# Mutating a minibinder against catabolite control protein B

The starting design is a 66-residue minibinder aimed at catabolite control protein B from Lactobacillaceae. All structures and binding effects described here come from computation, not from experiment.

Target sequence: MEKKMTTIYDIAKKVGCAPSTVSKYITKHGYVSQAMGKKIATAMQDLNYHYNGIARALSTSTSNRIGIVVPFLDHPYFQGLVNAISEALAKAGKEVVIFPTRYAIASEQRALSELVHHLIDGLIITSHALPRHEINKYQVYGTIVFCESSTDPTVKSVNIDRTTAMIDLFSALKKRRLTRLGFFFIRRPENSITTTETLAAYHQVFNCHPAPDFIRYHCRNFADGQKATRQMLAAQPAIQAILTESDISAAGAQQEITRQDKDIQVVGQGNYLLSSLLNFSSIDQHLPEIGQQAVDLVLGQAADPQKVIKFNFIDRI

Starting binder: MATYRGVTFSVEKDEDGSVKISLKPTNPDQYEDQPPPDGDGARYLDQILDIIDRFYDAHSERLRKL

Here is the predicted structure of the unmutated complex.
């Protein structure tokens, strides 16, 4: 017969207080008077209560909170991910904590510390600056899920295939003899996996690299798309298509192309209603599926933990 | 602290400048909206309200099925 561990009810009985008062003292959530706190601490010592071990045994209710690390909450891709994750968490009865980190190491460490202190039950990381091996050390404190593919079988991740969609996009352009392409990126390839993968897919299809004159950086919003398009058309009047990293900047590009009465294809990303209404090509990123899979993984409920979510090229050429 | 559609939300900034946004359902009888107390809350307000809309609809649907 195994001995039973000391519970918060045993401590409360010995002290002569409510179990909730003991819980407040142990978890440091709420007010407990100094006198009552001393009585509780003495009872814990007398009953050989091991806070870390018994706290896990006494936690019939976990924090019921799931954290989300996101670099930029106002970025369309990450906003869509957080919306999808939050919706799936609400359906599962979970509370949501969002850490907009801007890739700051200290901010990522704050999110990880909340897992260590059991303020959250699990953590979904959409993107990160900390080396993954440093983050992986925290898996002993709770479930961590990455929204980026991983080949490491010890890591829970949403497996994403964006490269196939980019190859399909460039193959479709090549088949139509649309080879003079402009590129509007948010960040340079040394700072962006998305930019690097886009250029790699271009190289796979065309066996060359885009000339620097056909690339613009720092193109995030609608106005950036308009301005970059005016500059590109003035400098490169023979351009046949413009590719952007979001439907928002693509809408800016399309408006300027339409204003100048040009016949130039536009390709955005996100497949938002805007791409359909303005009739330009896009990439369906399946953010609802990514969010649901991330939540299923963090809650240990994924029917297929190795599911691959493929982006799709939406051809409106 | 602020409240929107019966969800209390807060934006916290610690000593390192790290930001934390917390969403917690409150009593449905406290449906009166209140604005956030600082500029960081205003920065993310549109995104937070959209998240709360989706969170509220999903949570209400789950409760209705109970």
């Amino acid at each position: 017969m195994e001995k039973k561990m000391t519970t918060i009810y045993d401590i409360a009985k010995k002290v002569g207080c409510a179990p909730s008062t003991v819980s407040k003292y142990i978890t440091k959530h709420g007010y407990v008077s100094q006198a009552m706190g001393k009585k509780i601490a003495t009872a814990m010592q007398d009953l050989n209560y091991h806070y870390n071990g018994i706290a896990r045994a006494l936690s019939t209710s976990t924090s019921n909170r799931i954290g989300i690390v996101v670099p930029f909450l106002d970025h369309p891709y990450f906003q869509g991910l957080v919306n999808a994750i939050s919706e799936a968490l609400a359906k599962a009865g979970k509370e949501v904590v969002i850490f907009p980190t801007r890739y700051a190491i200290a901010s990522e460490q704050r999110a990880l510390s909340e897992l260590v202190h059991h303020l959250i039950d699990g953590l979904i990381i959409t993107s990160h600056a900390l080396p993954r091996h440093e983050i992986n050390k925290y898996q002993v404190y709770g479930t961590i899920v990455f929204c980026e593919s991983s080949t490491d079988p010890t890591v829970k991740s949403v497996n994403i295939d964006r490269t196939t969609a980019m190859i399909d996009l460039f193959s479709a352009l090549k088949k139509r003899r649309l080879t003079r392409l402009g590129f509007f990126f948010i960040r340079r390839p040394e700072n962006s996996i998305t930019t690097t993968e886009t250029l790699a897919a271009y190289h796979q299809v065309f066996n060359c690299h885009p000339a620097p004159d056909f690339i613009r950086y720092h193109c995030r919003n609608f106005a950036d798309g308009q301005k970059a398009t005016r500059q590109m058309l003035a400098a490169q009047p023979a351009i046949q298509a413009i590719l952007t990293e979001s439907d928002i900047s693509a809408a800016g590009a399309q408006q300027e192309i339409t204003r100048q009465d040009k016949d130039i294809q536009v390709v955005g990303q996100g497949n938002y209603l805007l791409s359909s209404l303005l009739n330009f090509s896009s990439i369906d990123q399946h953010l609802p599926e990514i969010g649901q899979q991330a939540v299923d993984l963090v809650l240990g409920q994924a029917a297929d933990p190795q599911k691959v979510i493929k982006f799709n090229f939406i051809d409106r050429i | 602290m602020a409240t929107y559609r019966g969800v209390t939300f807060s934006v916290e900034k610690d000593e390192d400048g790290s930001v934390k946004i917390s969403l917690k359902p409150t009593n449905p009888d406290q449906y009166e909206d209140q604005p956030p107390p600082d500029g960081d809350g205003a920065r993310y307000l549109d995104q937070i309200l959209d998240i709360i809309d989706r969170f509220y609809d999903a949570h209400s649907e789950r409760l209705r099925k109970l």

The binder's third strand runs along a target strand, with backbone hydrogen bonds from binder Ile21 to target Ile98 and from binder Leu23 to target Val96. Beside it, the binder's helix lies across target Leu73, Val82, Asn83 and Ala90. At the charged edge, binder Glu12 and Asp14 pair with target Arg110, and binder Lys20 with target Glu114.

Each trial mutates the reference, meaning the best design so far, and is compared with it. Mutations are always in the binder.

## Trial 1

What does Asp14Gln/Lys24Arg do to binding?

Prediction: The variant is predicted to bind more weakly, and the reference stays. In the reference, Asp14 on the second strand forms a salt bridge with target Arg110, and Lys24 on the third rests against target Glu95. Glutamine removes a charge, while arginine keeps one but enlarges it. The variant has no reliable pose, so neither change can be singled out.

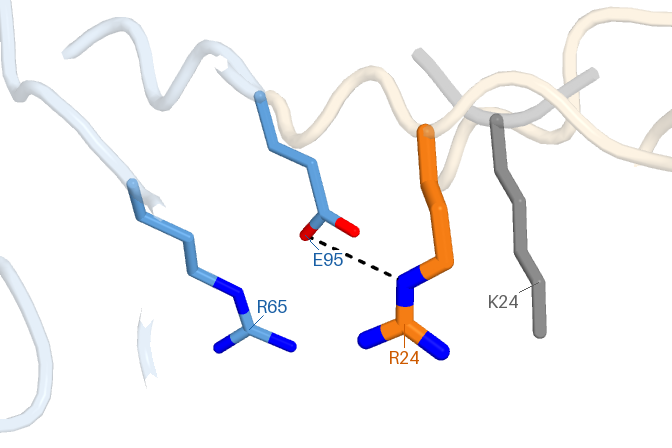
Lys24Arg near target Arg65 and Glu95, with the old side chain gray, the new one orange and target residues blue. These views use one predicted model apiece and draw its polar contacts as dashes; a bond that most other predictions lack is treated as absent in the text.

## Trial 2

How does Lys20Arg/Asn27Asp compare?

Prediction: The modelled interaction is essentially unchanged, so neither mutation is kept. Like lysine, Arg20 lies across target Val97 and Phe99 and pairs with Glu114, close to the positive Arg65 and Arg110. Either long, basic side chain seems to serve. Loop position 27 has no lasting contact in either form.

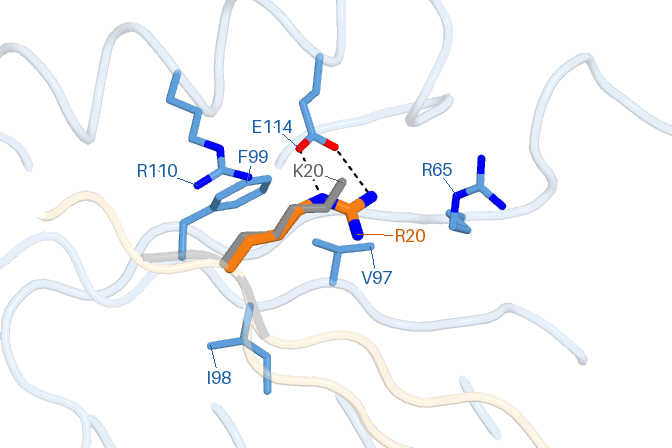
Lys20Arg among target Arg65, Val97, Phe99, Arg110 and Glu114.

## Trial 3

What follows from Ile21Met/Tyr44Glu?

Prediction: These mutations are predicted to weaken binding greatly and are dropped. Strand residue Ile21 and loop residue Tyr44 both touch target Pro100 in the reference, and Tyr44 also covers target Leu73. No dependable pose emerges for the variant. Putting a charge against this nonpolar patch may be costly, as may losing a branched residue suited to a strand.

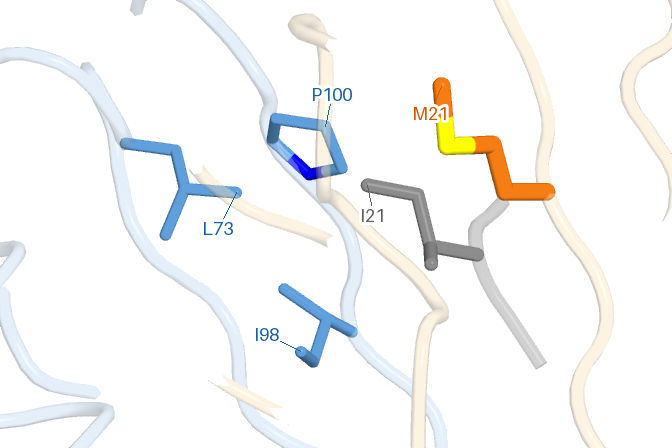
Ile21Met near target Leu73, Ile98 and Pro100, in an overlay of the two designs.

## Trial 4

What is the effect of Thr8Leu/Lys20Arg/Asn27Asp/Phe55Leu?

Prediction: The design is predicted to bind more tightly and becomes the reference. On the helix, Phe55 touches target Ala90 and Val96, whereas the smaller Leu55 meets Ser86, and neighboring binder Arg54 now reaches target Glu87. Arg20 adds a hydrogen bond to target Tyr9, while positions 8 and 27 make no steady contact.

Lys20Arg/Asn27Asp made no difference in trial 2, which points toward the two leucines. Leu55 may let the helix settle better, but an indirect effect of Leu8 is also possible.

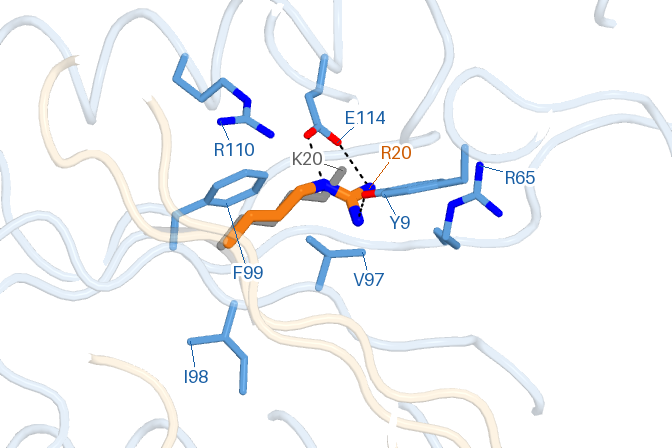
Lys20Arg near target Tyr9, Val97, Phe99 and Glu114, in an overlay of the two designs.

## Trial 5

How does the binder respond to Ser18Arg/Arg20Pro/Arg43His/Arg62Leu?

Prediction: The modelled interaction gets much weaker, and the reference stands. Ser18 normally hydrogen-bonds to target Ser107, Arg20 pairs with target Glu114, loop residue Arg43 lies near target Arg102, and helix residue Arg62 touches target Gly93. The variant cannot be placed with confidence. Proline is a plausible culprit, since it removes the charge at 20 and lacks the backbone NH that a strand uses, but the other changes may contribute.

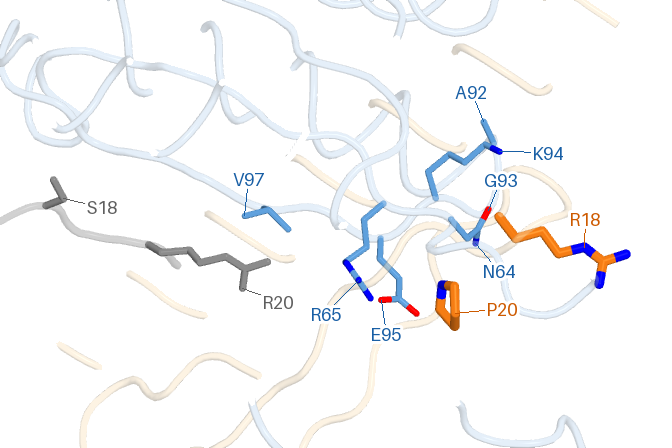
Arg20Pro and Ser18Arg in an overlay of the two designs, with target Arg65, Glu95 and Val97 among the residues drawn.

## Trial 6

What happens with Asp16Asn/Arg20Lys/Gln34Glu?

Prediction: Predicted binding stays about level, and nothing is carried forward. Lys20 loses the hydrogen bond to target Tyr9 but keeps the Glu114 salt bridge and the packing on Val97 and Phe99, suggesting that the Tyr9 bond is dispensable. In the loops, position 16 only grazes target Ala106 and position 34 has no steady partner, before or after.

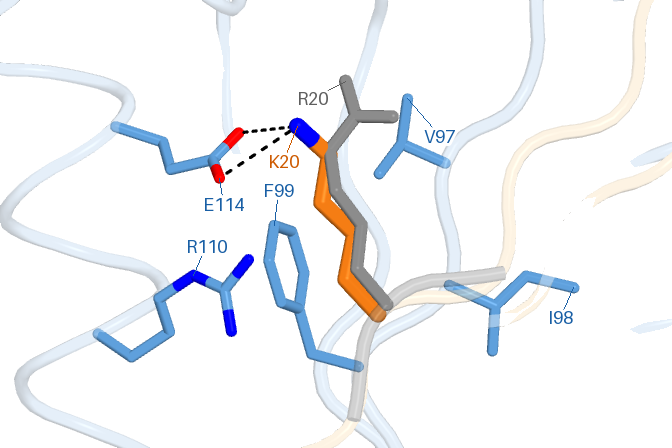
Arg20Lys near target Val97, Phe99, Arg110 and Glu114, in an overlay of the two designs.

## Trial 7

What does Arg43Pro/Ile51Met change?

Prediction: The pair is predicted to strengthen binding, and both mutations enter the reference. Arg43 sits near target Arg102, whereas Pro43 makes no steady contact, so a likely repulsion disappears. On the helix, Met51 touches target Ile98 where isoleucine touched Val82. The gain comes despite the loss of contacts from binder Gln47 to target Asp74 and from binder Asp50 to target Asn83. The two mutations' shares are not separated.

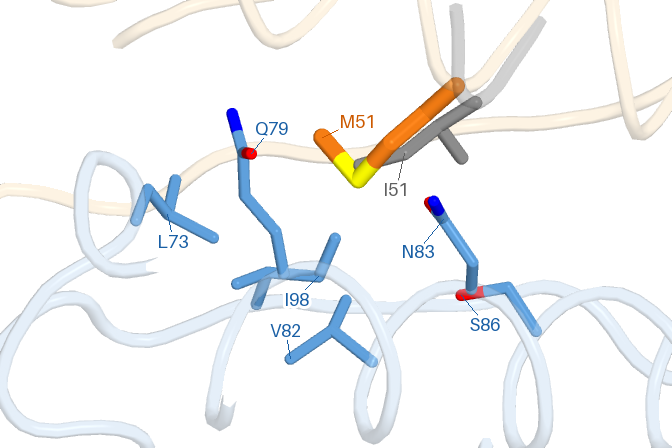
Ile51Met among target Leu73, Val82, Asn83 and Ile98.

## Trial 8

Where does Met51Ile/His59Arg lead?

Prediction: The modelled interaction gets stronger, giving a new reference. Position 51 moves from target Ile98 back to Val82, and binder Ile21 now packs against Ile98. Helix position 59 has no steady contact as either residue, so the contacts do not explain any part it plays. Methionine is evidently not required at 51, which hints that Arg43Pro helped in trial 7.

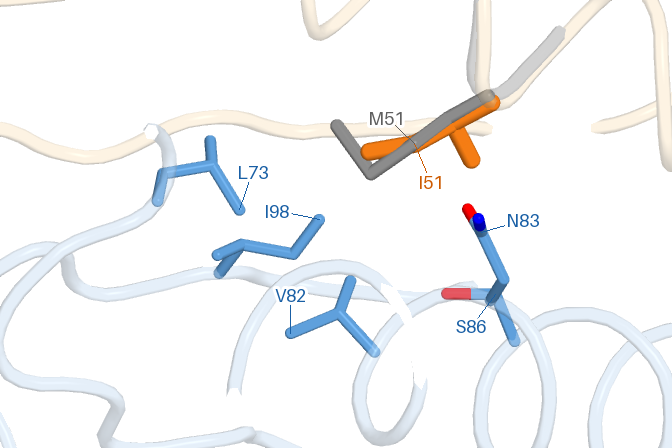
Met51Ile near target Leu73, Val82 and Ile98, in an overlay of the two designs.

## Trial 9

How does Asp16Asn/Ile21Gln fare?

Prediction: The variant is predicted to bind far more weakly and is set aside, with no trustworthy pose. In the reference, Asp16 just brushes target Ala106, while Ile21 bonds to the backbone of target Ile98 and packs against Ile98 and Pro100. Asp16Asn was tolerated in trial 6, so Ile21Gln is the likelier cause. A polar amide probably suits this nonpolar site poorly.

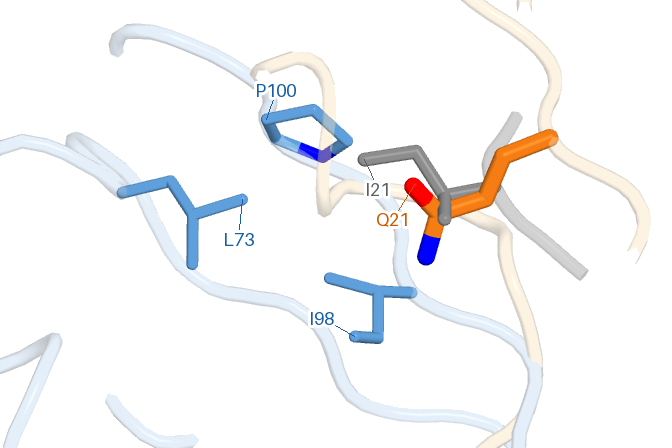
Ile21Gln near target Leu73, Ile98 and Pro100, in an overlay of the two designs.

## Trial 10

What comes of Ser22Glu/Leu23Phe?

Prediction: These strand mutations are predicted to weaken binding sharply, and the reference is retained. Ser22 skims target Val96, and Glu22 makes only glancing contact with Tyr9, Arg65, Val96 and Val97. Phe23 keeps leucine's backbone bond and packing with target Val96 and also reaches Ile98, but binder Ile21 loses its packing there. The ring may crowd its neighbor, or the glutamate may be poorly accommodated near target Glu95.

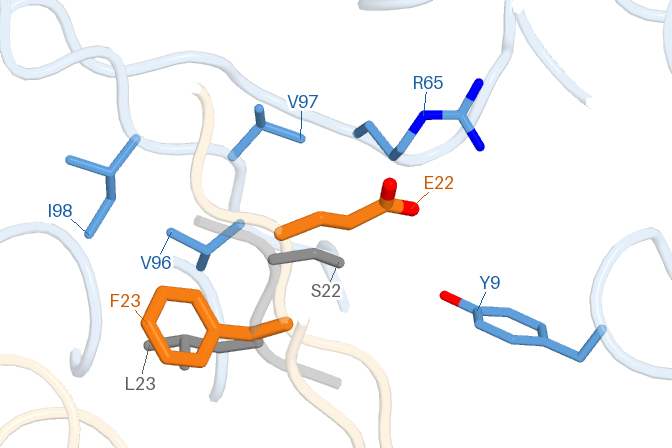
Leu23Phe and Ser22Glu near target Tyr9, Arg65, Val96, Val97 and Ile98.

## Trial 11

What results from Arg20Lys/Ser22His?

Prediction: The design is predicted to bind about as tightly as the reference, which stays. Lys20 again preserves the salt bridge to target Glu114. His22 goes beyond serine's light touch, packing against target Arg65, Glu95 and Val97 and hydrogen-bonding to Glu95. Position 22 thus seems to have room for a larger residue, though the added contacts bring no net gain.

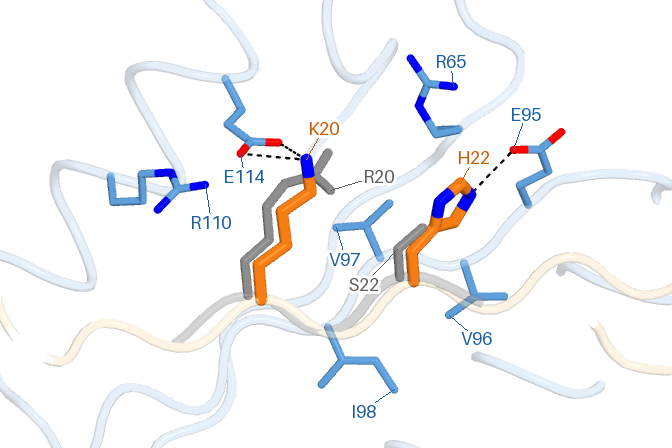
Arg20Lys and Ser22His near target Arg65, Glu95, Val97 and Glu114.

## Trial 12

How does Ile51Phe/Arg54Gln affect the interface?

Prediction: The modelled interaction becomes far weaker, so both helix mutations are discarded. Phe51 spreads from target Val82 to Leu73 and Asn83 as well, and Gln54 adds a hydrogen bond to Asn83, which arginine only packed against. These contacts do not explain the loss. The ring may be too bulky beneath the helix, or arginine's charge near target Glu87 may be missed.

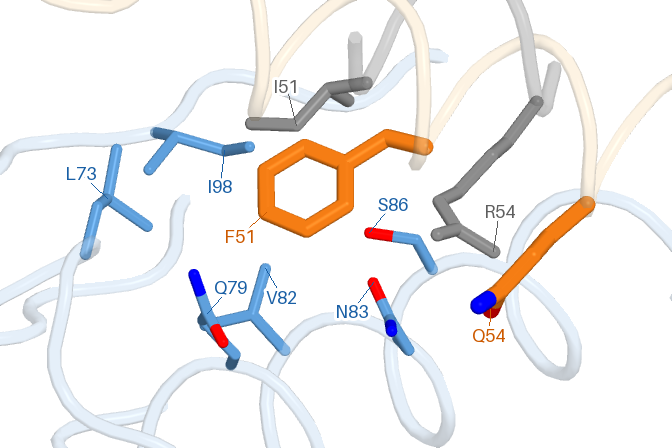
Ile51Phe and Arg54Gln near target Leu73, Val82, Asn83 and Ser86.

## Trial 13

What does Asp14Gln/Ser22Thr/Arg54Tyr do?

Prediction: This set is predicted to strengthen binding and becomes the reference. Tyr54 keeps arginine's contact with target Asn83, and also packs against and hydrogen-bonds to Glu87. Gln14 trades a salt bridge for packing on target Arg110, while Thr22 lightly touches Val97 as well as Val96. Binder Leu23 and Pro25 gain contacts with target Ile98 and Ala90, respectively.

Tyrosine's ring and hydroxyl plausibly suit this polar helix surface, and threonine favors strands, but no mutation is isolated. A positive charge at 54 is evidently not essential, nor is a negative one at 14.

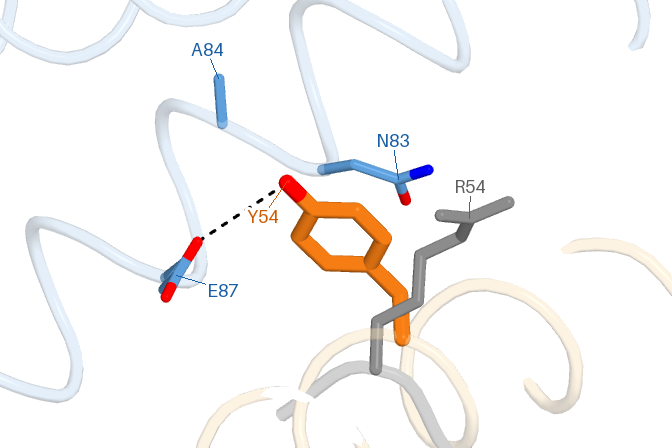
Arg54Tyr beside target Asn83, Ala84 and Glu87.

## Trial 14

What is the outcome of Glu12Lys/Ile21Val/Ile51Arg/Leu55Phe?

Prediction: The variant is predicted to bind much more weakly, and the reference holds. There, strand residue Glu12 has no steady contact, Ile21 packs against target Ile98 and Pro100, Ile51 against Leu73 and Val82, and Leu55 against Ser86 and Glu87. The variant has no credible pose. Burying arginine's charge at 51 is a likely problem, although the shorter Val21, the bulkier Phe55 and the charge reversal at 12 may all add to it.

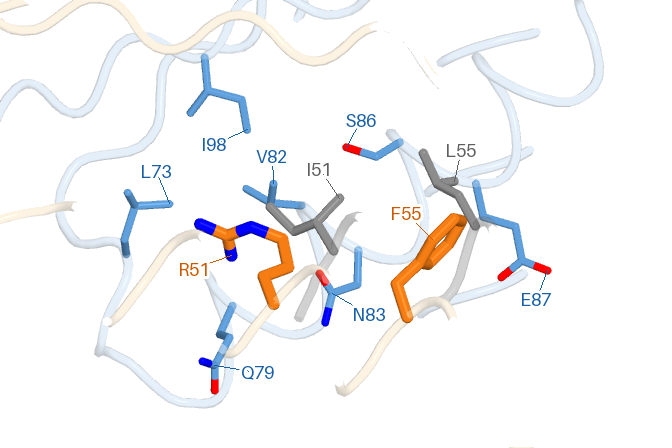
Ile51Arg and Leu55Phe near target Leu73, Val82, Ser86 and Glu87.

## The final design and what the target asks for

The best design comes from trial 13. It has a confidently modelled interface and is predicted to bind far more tightly than the start. It carries Thr8Leu/Asp14Gln/Lys20Arg/Ser22Thr/Asn27Asp/Arg43Pro/Arg54Tyr/Phe55Leu/His59Arg.

Final binder: MATYRGVLFSVEKQEDGSVRITLKPTDPDQYEDQPPPDGDGAPYLDQILDIIDYLYDARSERLRKL

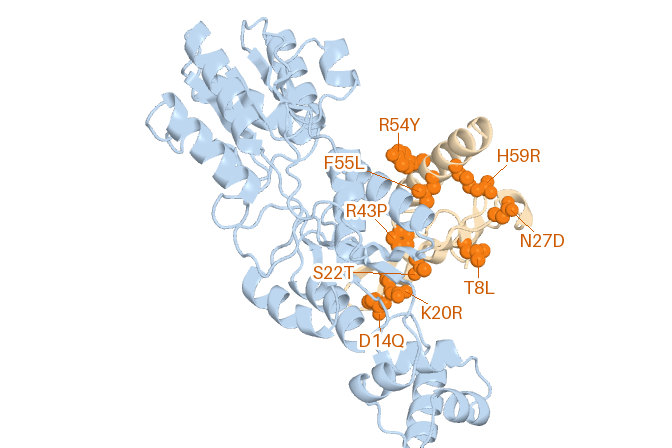
The final complex, with the target pale blue, the binder pale orange and side chains that differ from the start as orange spheres.

The predictions favor a binder strand paired with target Val96 and Ile98, next to a nonpolar core. Binder Ile21, Leu23, Tyr44 and Ile51 cover target Leu73, Val82, Ile98 and Pro100. Isoleucine is the safest choice at 21, since every variant replacing it fares far worse, though each carries other changes too. Position 51 accepts isoleucine or methionine.

Around this core, the models favor lysine or arginine at binder position 20 to reach target Glu114, and the best design sets Tyr54 and Leu55 against the target helix bearing Asn83, Ser86 and Glu87. It also keeps Ser18 bonded to target Ser107, with binder Asp16 and Lys24 forming salt bridges to target Arg110 and Glu95.

The predictions argue against polar or charged replacements in the core, aromatic rings at 23 or 51, proline at 20, and probably a positive charge facing target Arg102. These warnings are inferred from combined mutations, and a longer set of contacts is not by itself a sign of tighter predicted binding.